Side-chain edits in a nanobody against a bacterial carrier domain

The site on this target, a bacterial carrier domain-containing protein, poses a mixed chemical problem. Its helices expose leucine and phenylalanine side chains alongside arginines, with acidic residues in the adjoining loops, so a binder must cover nonpolar surface while accommodating charges of both signs.

Target sequence: MNVYQATVLFRRVLENPQVTAESDFFHAGGDSLLATRVLSAVAREYGVELTFEDFLLAPTPAALASTVTGGPR

Starting nanobody (VHH) sequence: EVQLVESGGGLVQPGRSLTLSCAASGFTVSETGNGWYRQAPGKQRELVAAILNGSTYYADSVKGRFTISRDNAKNSIYLQMNSLRPEDTALYYCAADVRSGGKDTKYWGQGTQVTVSS

The predicted pose of the binder on its target:
């Protein structure tokens, strides 16, 4: 997953086209429930099962991309 | 058709325990993100606990007292509530995000009432 793919994922889940690579998921309109959609999409599309702790520590597209290595399945 | 049916609510004294159950049909609970929410009168609905891919989340107000779990054989989601307090009084909802046709849809149960009072 690269930063662009992560940014597009955030924009889709949050329905917010203003999200950038450094946007905080929760500041940009997210909550813990919407976070499950991000984690599920990553597991489904990239085969990586992240924990809530992994995501909540740095909830930005850049941080997600850094944590999730590899391409789509 | 997707359905979520909660049960196990009731009136209990402070310090006691309850187990809430959520029977799911029309989807497989292990393949979705699942959660328990609660809504007290005059307050907004809040996420109490969530489970996804073996990872769990708890609101600070319930950490150490509540445990979310799933029984995949029964296609059910549970909330174990220990050391109940009056401020835990609320209508408790089971919820799941179900992906169908490339789209995520959230489904809710009708809720089960938990009342903690002397």
């Amino acid at each position: 997953m690269n930063v662009y793919q992560a940014t597009v994922l955030f924009r889709r889940v949050l329905e917010n086209p203003q999200v950038t690579a450094e946007s905080d998921f929760f500041h940009a309109g997210g909550d813990s429930l919407l976070a499950t959609r991000v984690l599920s999409a990553v597991a489904r599309e990239y085969g990586v099962e992240l924990t809530f702790e992994d995501f909540l520590l740095a909830p930005t597209p850049a941080a997600l991309a850094s944590t999730v290595t590899g391409g789509p399945r | 058709e997707v359905q979520l049916v909660e049960s196990g609510g009731g009136l209990v004294q402070p310090g006691r325990s309850l187990t809430l159950s959520c029977a799911a049909s029309g989807f497989t609970v292990s393949e979705t993100g699942n959660g328990w929410y609660r809504q007290a009168p005059g307050k907004q609905r809040e996420l109490v606990a969530a489970i996804l891919n073996g990872s769990t989340y708890y609101a600070d107000s319930v950490k150490g007292r509540f445990t979310i779990s799933r029984d995949n054989a029964k296609n059910s989601i549970y909330l174990q509530m220990n050391s109940l307090r009056p401020e835990d009084t609320a209508l408790y909802y089971c919820a799941a995000d179900v992906r169908s046709g490339g789209k995520d849809t959230k489904y809710w149960g009708q809720g089960t009432q938990v009342t903690v009072s002397s």

All structures and binding effects described here are inferred by computation, and none has been observed experimentally. Residues are numbered sequentially along each chain, not by an antibody scheme, and edits always refer to the binder.

At the start, binder Ala50, Leu52, Ser55 and Tyr57 in CDR2 surround target Phe52. CDR3 faces target Arg37 and Arg44, while framework Tyr37 and Leu47 rest on target Leu33 and Ser32, respectively. Each candidate is built from and compared with the incumbent, the best design so far.

The first candidate combines p.Leu52His, p.Thr56Val and p.Asp97Thr, and is predicted to be damaging. In the incumbent, Leu52 lies against target Thr36, Leu39 and Phe52, Thr56 grazes that phenylalanine, and Asp97 forms a salt bridge with target Arg37. The candidate cannot be placed reliably on the target. A polar ring in a largely nonpolar patch and the loss of a charge pair are both plausible causes.

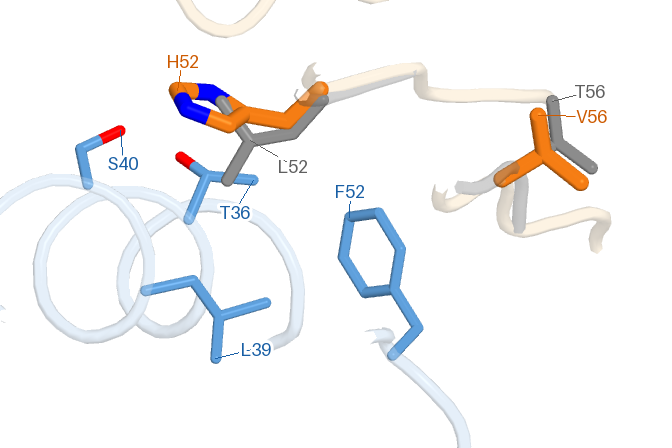
Edits p.Leu52His and p.Thr56Val overlaid on the incumbent's pose near target Thr36, Leu39 and Phe52, with old side chains gray, new ones orange and target residues blue. The close-ups each come from a single predicted structure, whose polar contacts are dashed; some don't hold up in repeat predictions, and the text doesn't count them.

With p.Asn53Asp, predicted affinity falls. Binder Asn53 makes marginal contact with target Glu49, so an aspartate here may be repelled, although no dependable model of the complex is available to support this.

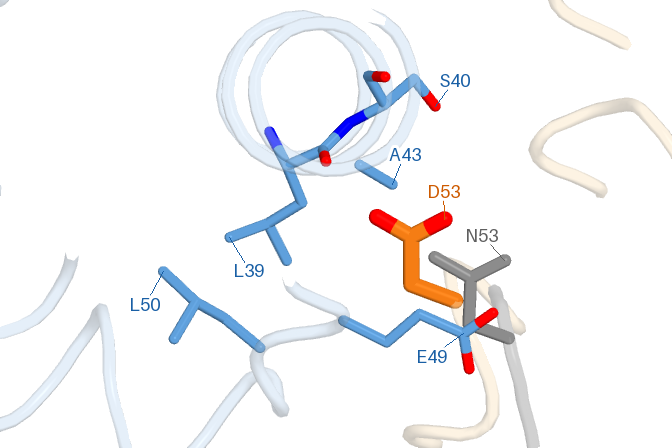
Edit p.Asn53Asp superimposed on the incumbent's pose beside target Ala43, Glu49 and Leu50.

The pair p.Thr56Ala and p.Tyr57Phe is predicted to be neutral and is not adopted. Binder Phe57 keeps the tyrosine's contacts with target Ser32, Phe52 and Leu56, and Ala56 stays peripheral, though binder Leu52 loses its packing against target Phe52. Neither of the removed hydroxyl groups appears essential.

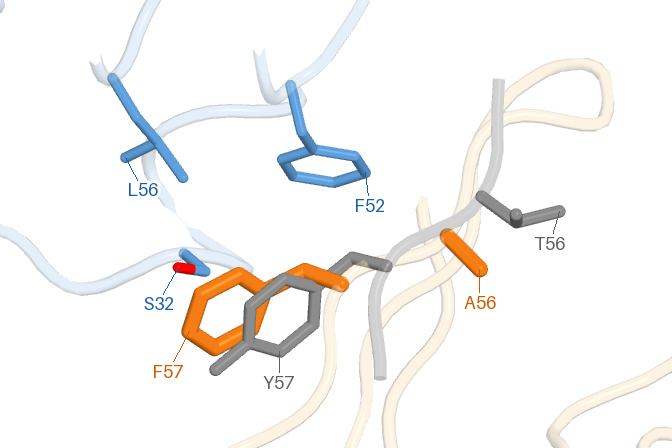
Edits p.Tyr57Phe and p.Thr56Ala with target Ser32, Phe52 and Leu56.

A candidate carrying p.Leu52Ile, p.Tyr57Trp and p.Arg99Tyr comes out far ahead in the prediction and becomes the incumbent. Binder Ile52 covers the same patch as the leucine did. Trp57 stays against target Ser32 and Phe52, gives up target Leu56 and adds a hydrogen bond to the serine. In CDR3, Tyr99 keeps the contact with target Arg44 without setting one positive charge beside another.

Elsewhere, binder Asn53 gains a hydrogen bond to the backbone of target Leu50 and binder Leu47 reaches target Leu33, while binder Ala50 no longer packs against target Phe52. Relief of repulsion and the new hydrogen bonds could explain the gain, but the edits' contributions cannot be separated.

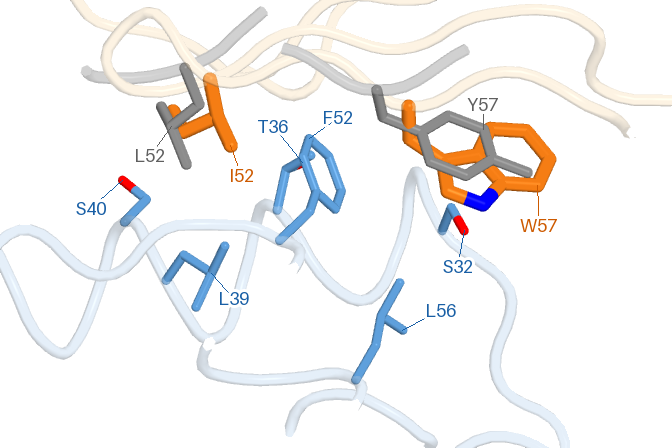
Edits p.Leu52Ile and p.Tyr57Trp among target Ser32, Thr36, Leu39, Phe52 and Leu56.

Together, p.Ile52Leu, p.Trp57Phe and p.Tyr99Leu are predicted to be strongly deleterious. No trustworthy bound arrangement emerges. Phenylalanine lacks the indole NH that can donate a hydrogen bond to target Ser32, and leucine offers target Arg44 no aromatic face. Either may matter, though binder Leu52 and Phe57 were compatible with a modelled complex earlier.

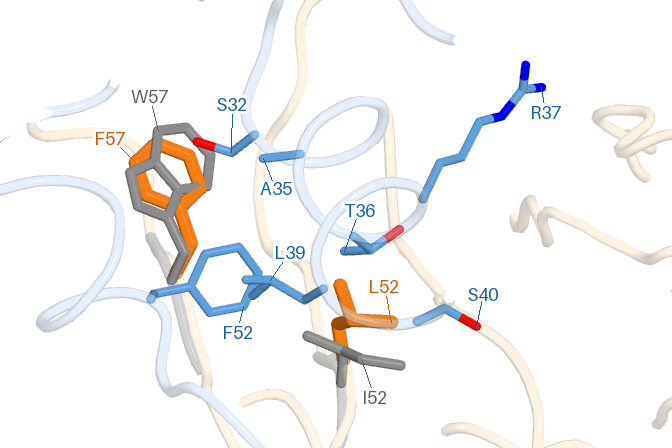
Edits p.Ile52Leu and p.Trp57Phe mapped onto the incumbent's pose near target Ser32, Thr36, Leu39 and Phe52.

Predicted affinity falls sharply with p.Ile52Pro and p.Asp97Ile. The candidate's position on the target is uncertain, so the explanation is tentative. Proline may distort CDR2 where Ile52 meets target Thr36, Leu39 and Phe52, and an isoleucine at binder position 97 cannot maintain the salt bridge to target Arg37.

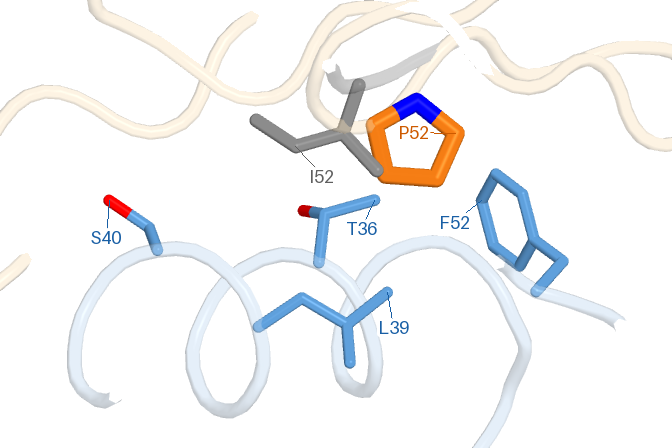
Edit p.Ile52Pro overlaid on the incumbent's pose with target Thr36, Leu39, Ser40 and Phe52.

The candidate with p.Glu31Asp and p.Asp104His comes out behind in the prediction. In CDR1, Glu31 brushes target Ser40, whereas the shorter aspartate has no persistent contact. Binder His104 still lies against target Arg37, but without the negative charge that presumably suits an arginine neighbor. Either edit could be responsible.

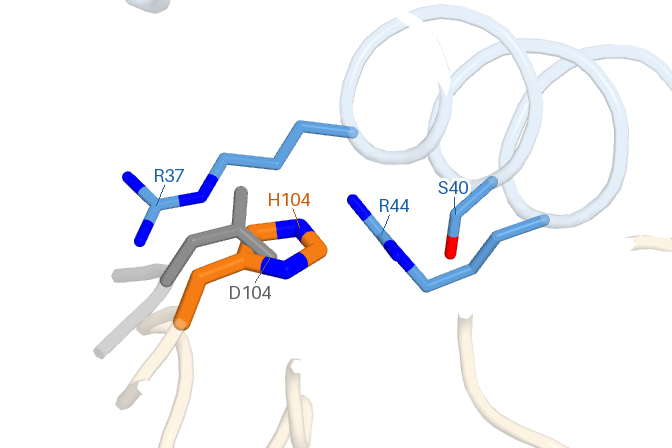
Edit p.Asp104His beside target Arg37, Ser40 and Arg44.

On its own, p.Tyr99Glu is predicted to be very harmful. A glutamate might be expected to pair with target Arg44, yet the candidate finds no convincing binding mode. This suggests that the tyrosine's packing against the arginine supplies something that an opposite charge cannot replace.

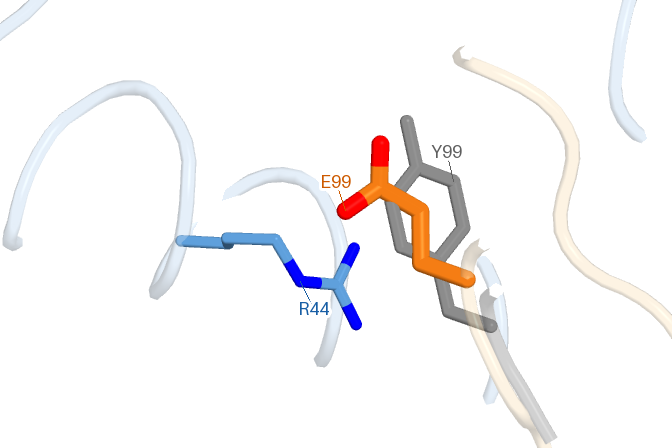
Edit p.Tyr99Glu with target Arg44.

Predicted affinity rises with p.Asn53Arg, which is carried forward. Like the asparagine, binder Arg53 contacts target Glu49 and hydrogen-bonds to the backbone of target Leu50, and binder Leu47 now also meets target Asp31. A positive charge near the glutamate is a likely source of the gain, although this model shows no salt bridge between them. That reading also fits the earlier setback with aspartate.

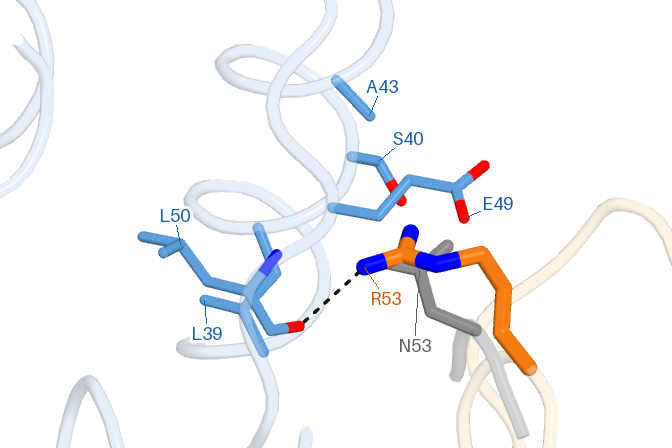
Edit p.Asn53Arg near target Ala43, Glu49 and Leu50.

The edit p.Gly35Asn is predicted to be severely damaging. Binder Gly35 sits just within reach of target Leu33, and the asparagine variant yields no reliable complex. There may be no room for a side chain, either against the target or within the nanobody itself.

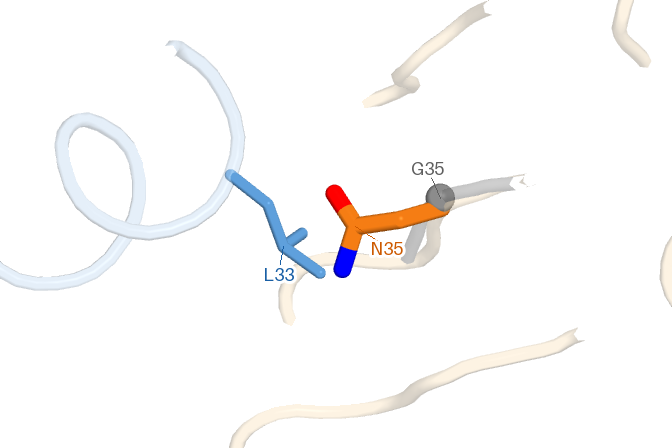
Edit p.Gly35Asn superimposed on the incumbent's pose next to target Leu33.

Combining p.Asn34Met with p.Ile52Leu is predicted to be beneficial, and both edits enter the incumbent. Binder Met34, like the asparagine, only skims target Leu33. Binder Leu52 retains target Thr36, Leu39 and Phe52 but drops a contact that the isoleucine by now makes with target Ser40. Meanwhile, binder Arg53 trades its backbone hydrogen bond for a salt bridge with target Glu49. A subtle resettling of the loops may account for the gain, which cannot be assigned to either edit alone.

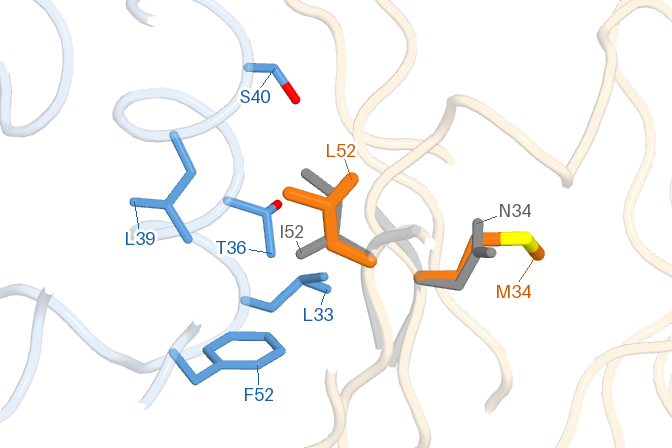
Edits p.Ile52Leu and p.Asn34Met with target Leu33, Thr36, Leu39, Ser40 and Phe52.

The edit p.Thr56Ser is predicted to be tolerated, with no real change, and the incumbent stays. Both side chains make only glancing contact with target Phe52, so the threonine's methyl group probably contributes little.

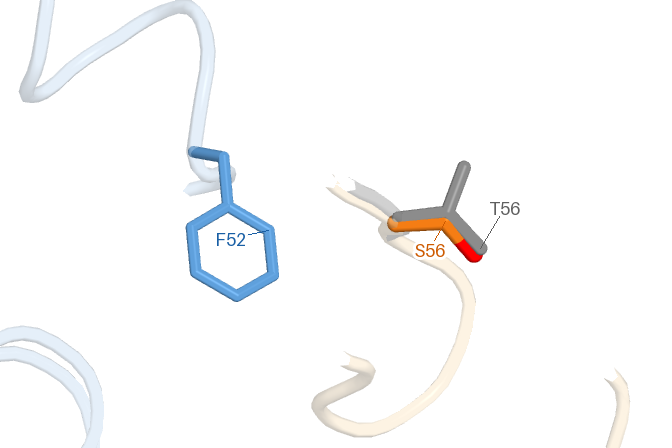
Edit p.Thr56Ser beside target Phe52.

With p.Tyr99Ile and p.Asp104Trp, the candidate comes out far behind in the prediction. Binder Trp104 keeps the contact with target Arg37 and extends to target Val13 and Ala41, and binder Asp97 picks up target Leu33. However, Ile99 scarcely reaches target Arg44, and binder Leu52 loses its packing against target Phe52. The added surface apparently fails to offset these losses and the removal of an acid near the target's arginines.

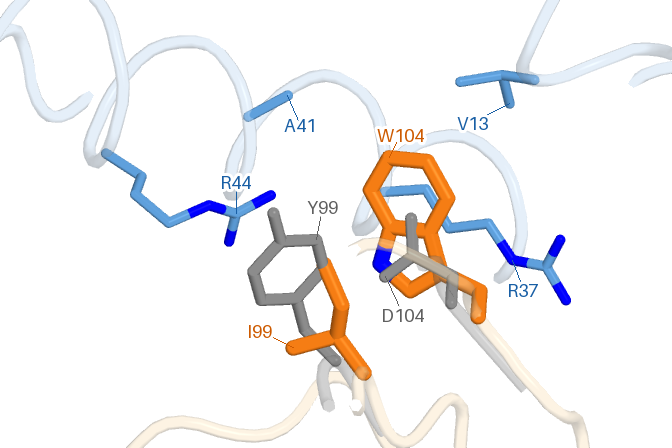
Edits p.Asp104Trp and p.Tyr99Ile among target Val13, Arg37, Ala41 and Arg44.

The combination of p.Ser55Phe and p.Asp97Gln is predicted to be highly deleterious. Binder Phe55 adds target Leu50 to the serine's contacts with target Thr51 and Phe52, but forfeits the hydrogen bond to the latter's backbone. Binder Gln97 touches target Leu33 and replaces the salt bridge to target Arg37 with a hydrogen bond. Extra packing seems a poor exchange for these polar interactions.

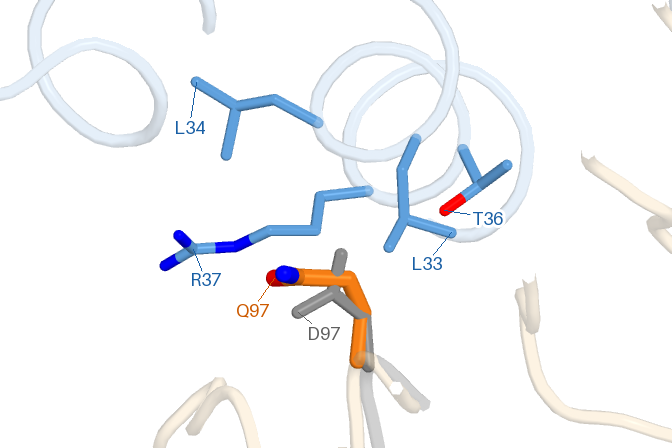
Edit p.Asp97Gln with target Leu33, Leu34, Thr36 and Arg37.

After p.Gly33Leu, predicted affinity falls steeply. Binder Gly33 lightly touches target Leu33 and Thr36, and the variant cannot be positioned with confidence. The lack of a side chain probably lets CDR1 approach the helix closely, or permits a backbone shape that leucine disfavors.

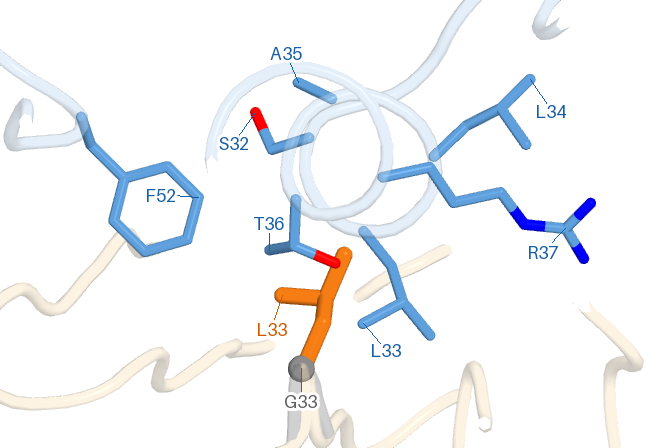
Edit p.Gly33Leu mapped onto the incumbent's pose near target Ser32, Leu33, Thr36 and Arg37.

Pairing p.Gly33Phe with p.Arg53Asn is predicted to be very harmful. No dependable complex results. The ring may crowd target Leu33 and Thr36, consistent with the leucine result, and asparagine cannot keep the salt bridge to target Glu49.

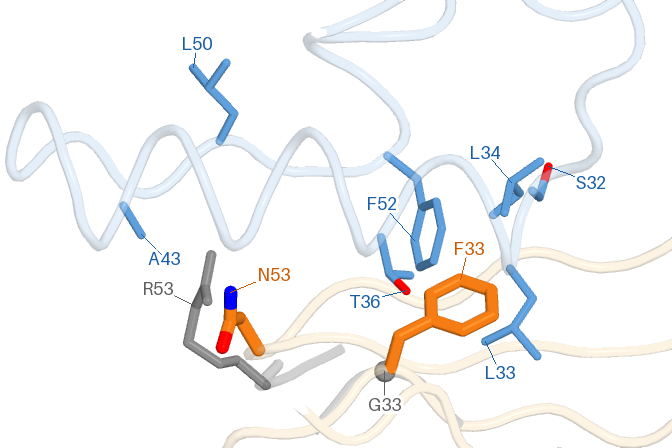
Edits p.Gly33Phe and p.Arg53Asn overlaid on the incumbent's pose with target Leu33, Thr36, Ala43, Leu50 and Phe52.

The best design overall carries p.Asn34Met, p.Asn53Arg, p.Tyr57Trp and p.Arg99Tyr, with binder position 52 restored to leucine. It comes out far ahead of the start in the prediction, and its interface is modelled with confidence.

Final nanobody sequence: EVQLVESGGGLVQPGRSLTLSCAASGFTVSETGMGWYRQAPGKQRELVAAILRGSTWYADSVKGRFTISRDNAKNSIYLQMNSLRPEDTALYYCAADVYSGGKDTKYWGQGTQVTVSS

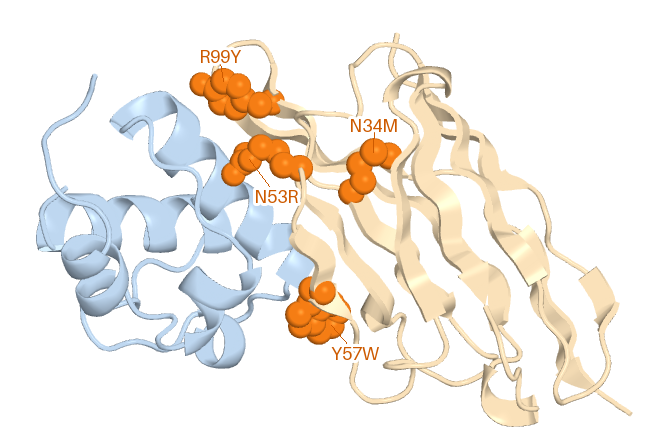
The whole final complex, with the target pale blue, the binder pale orange and side chains that differ from the start as orange spheres.

For this target, the predictions favor a nonpolar center with matched polar contacts around it. In the binder, that means leucine or isoleucine at position 52 against target Thr36, Leu39 and Phe52, and an aromatic ring at 57, where tryptophan can also hydrogen-bond to target Ser32. Binder Ser55 supplies a small hydrogen-bonding partner for the backbone of target Phe52. Binder Tyr37, Leu47 and Ala50 support this center but were never varied. At the charged margins, the preferred pairings are binder Arg53 with target Glu49, binder Asp97 and probably Asp104 with target Arg37, and binder Tyr99 with target Arg44. The evidence for binder positions 52, 55, 57, 97 and 104, as for Met34, comes only from combined edits, while position 56 accepts alanine or serine.

The predictions disfavor larger residues in place of binder Gly33 and Gly35, an acid at 53 or 99, and combinations that remove the ring at 99 or trade a salt bridge or hydrogen bond for bulk.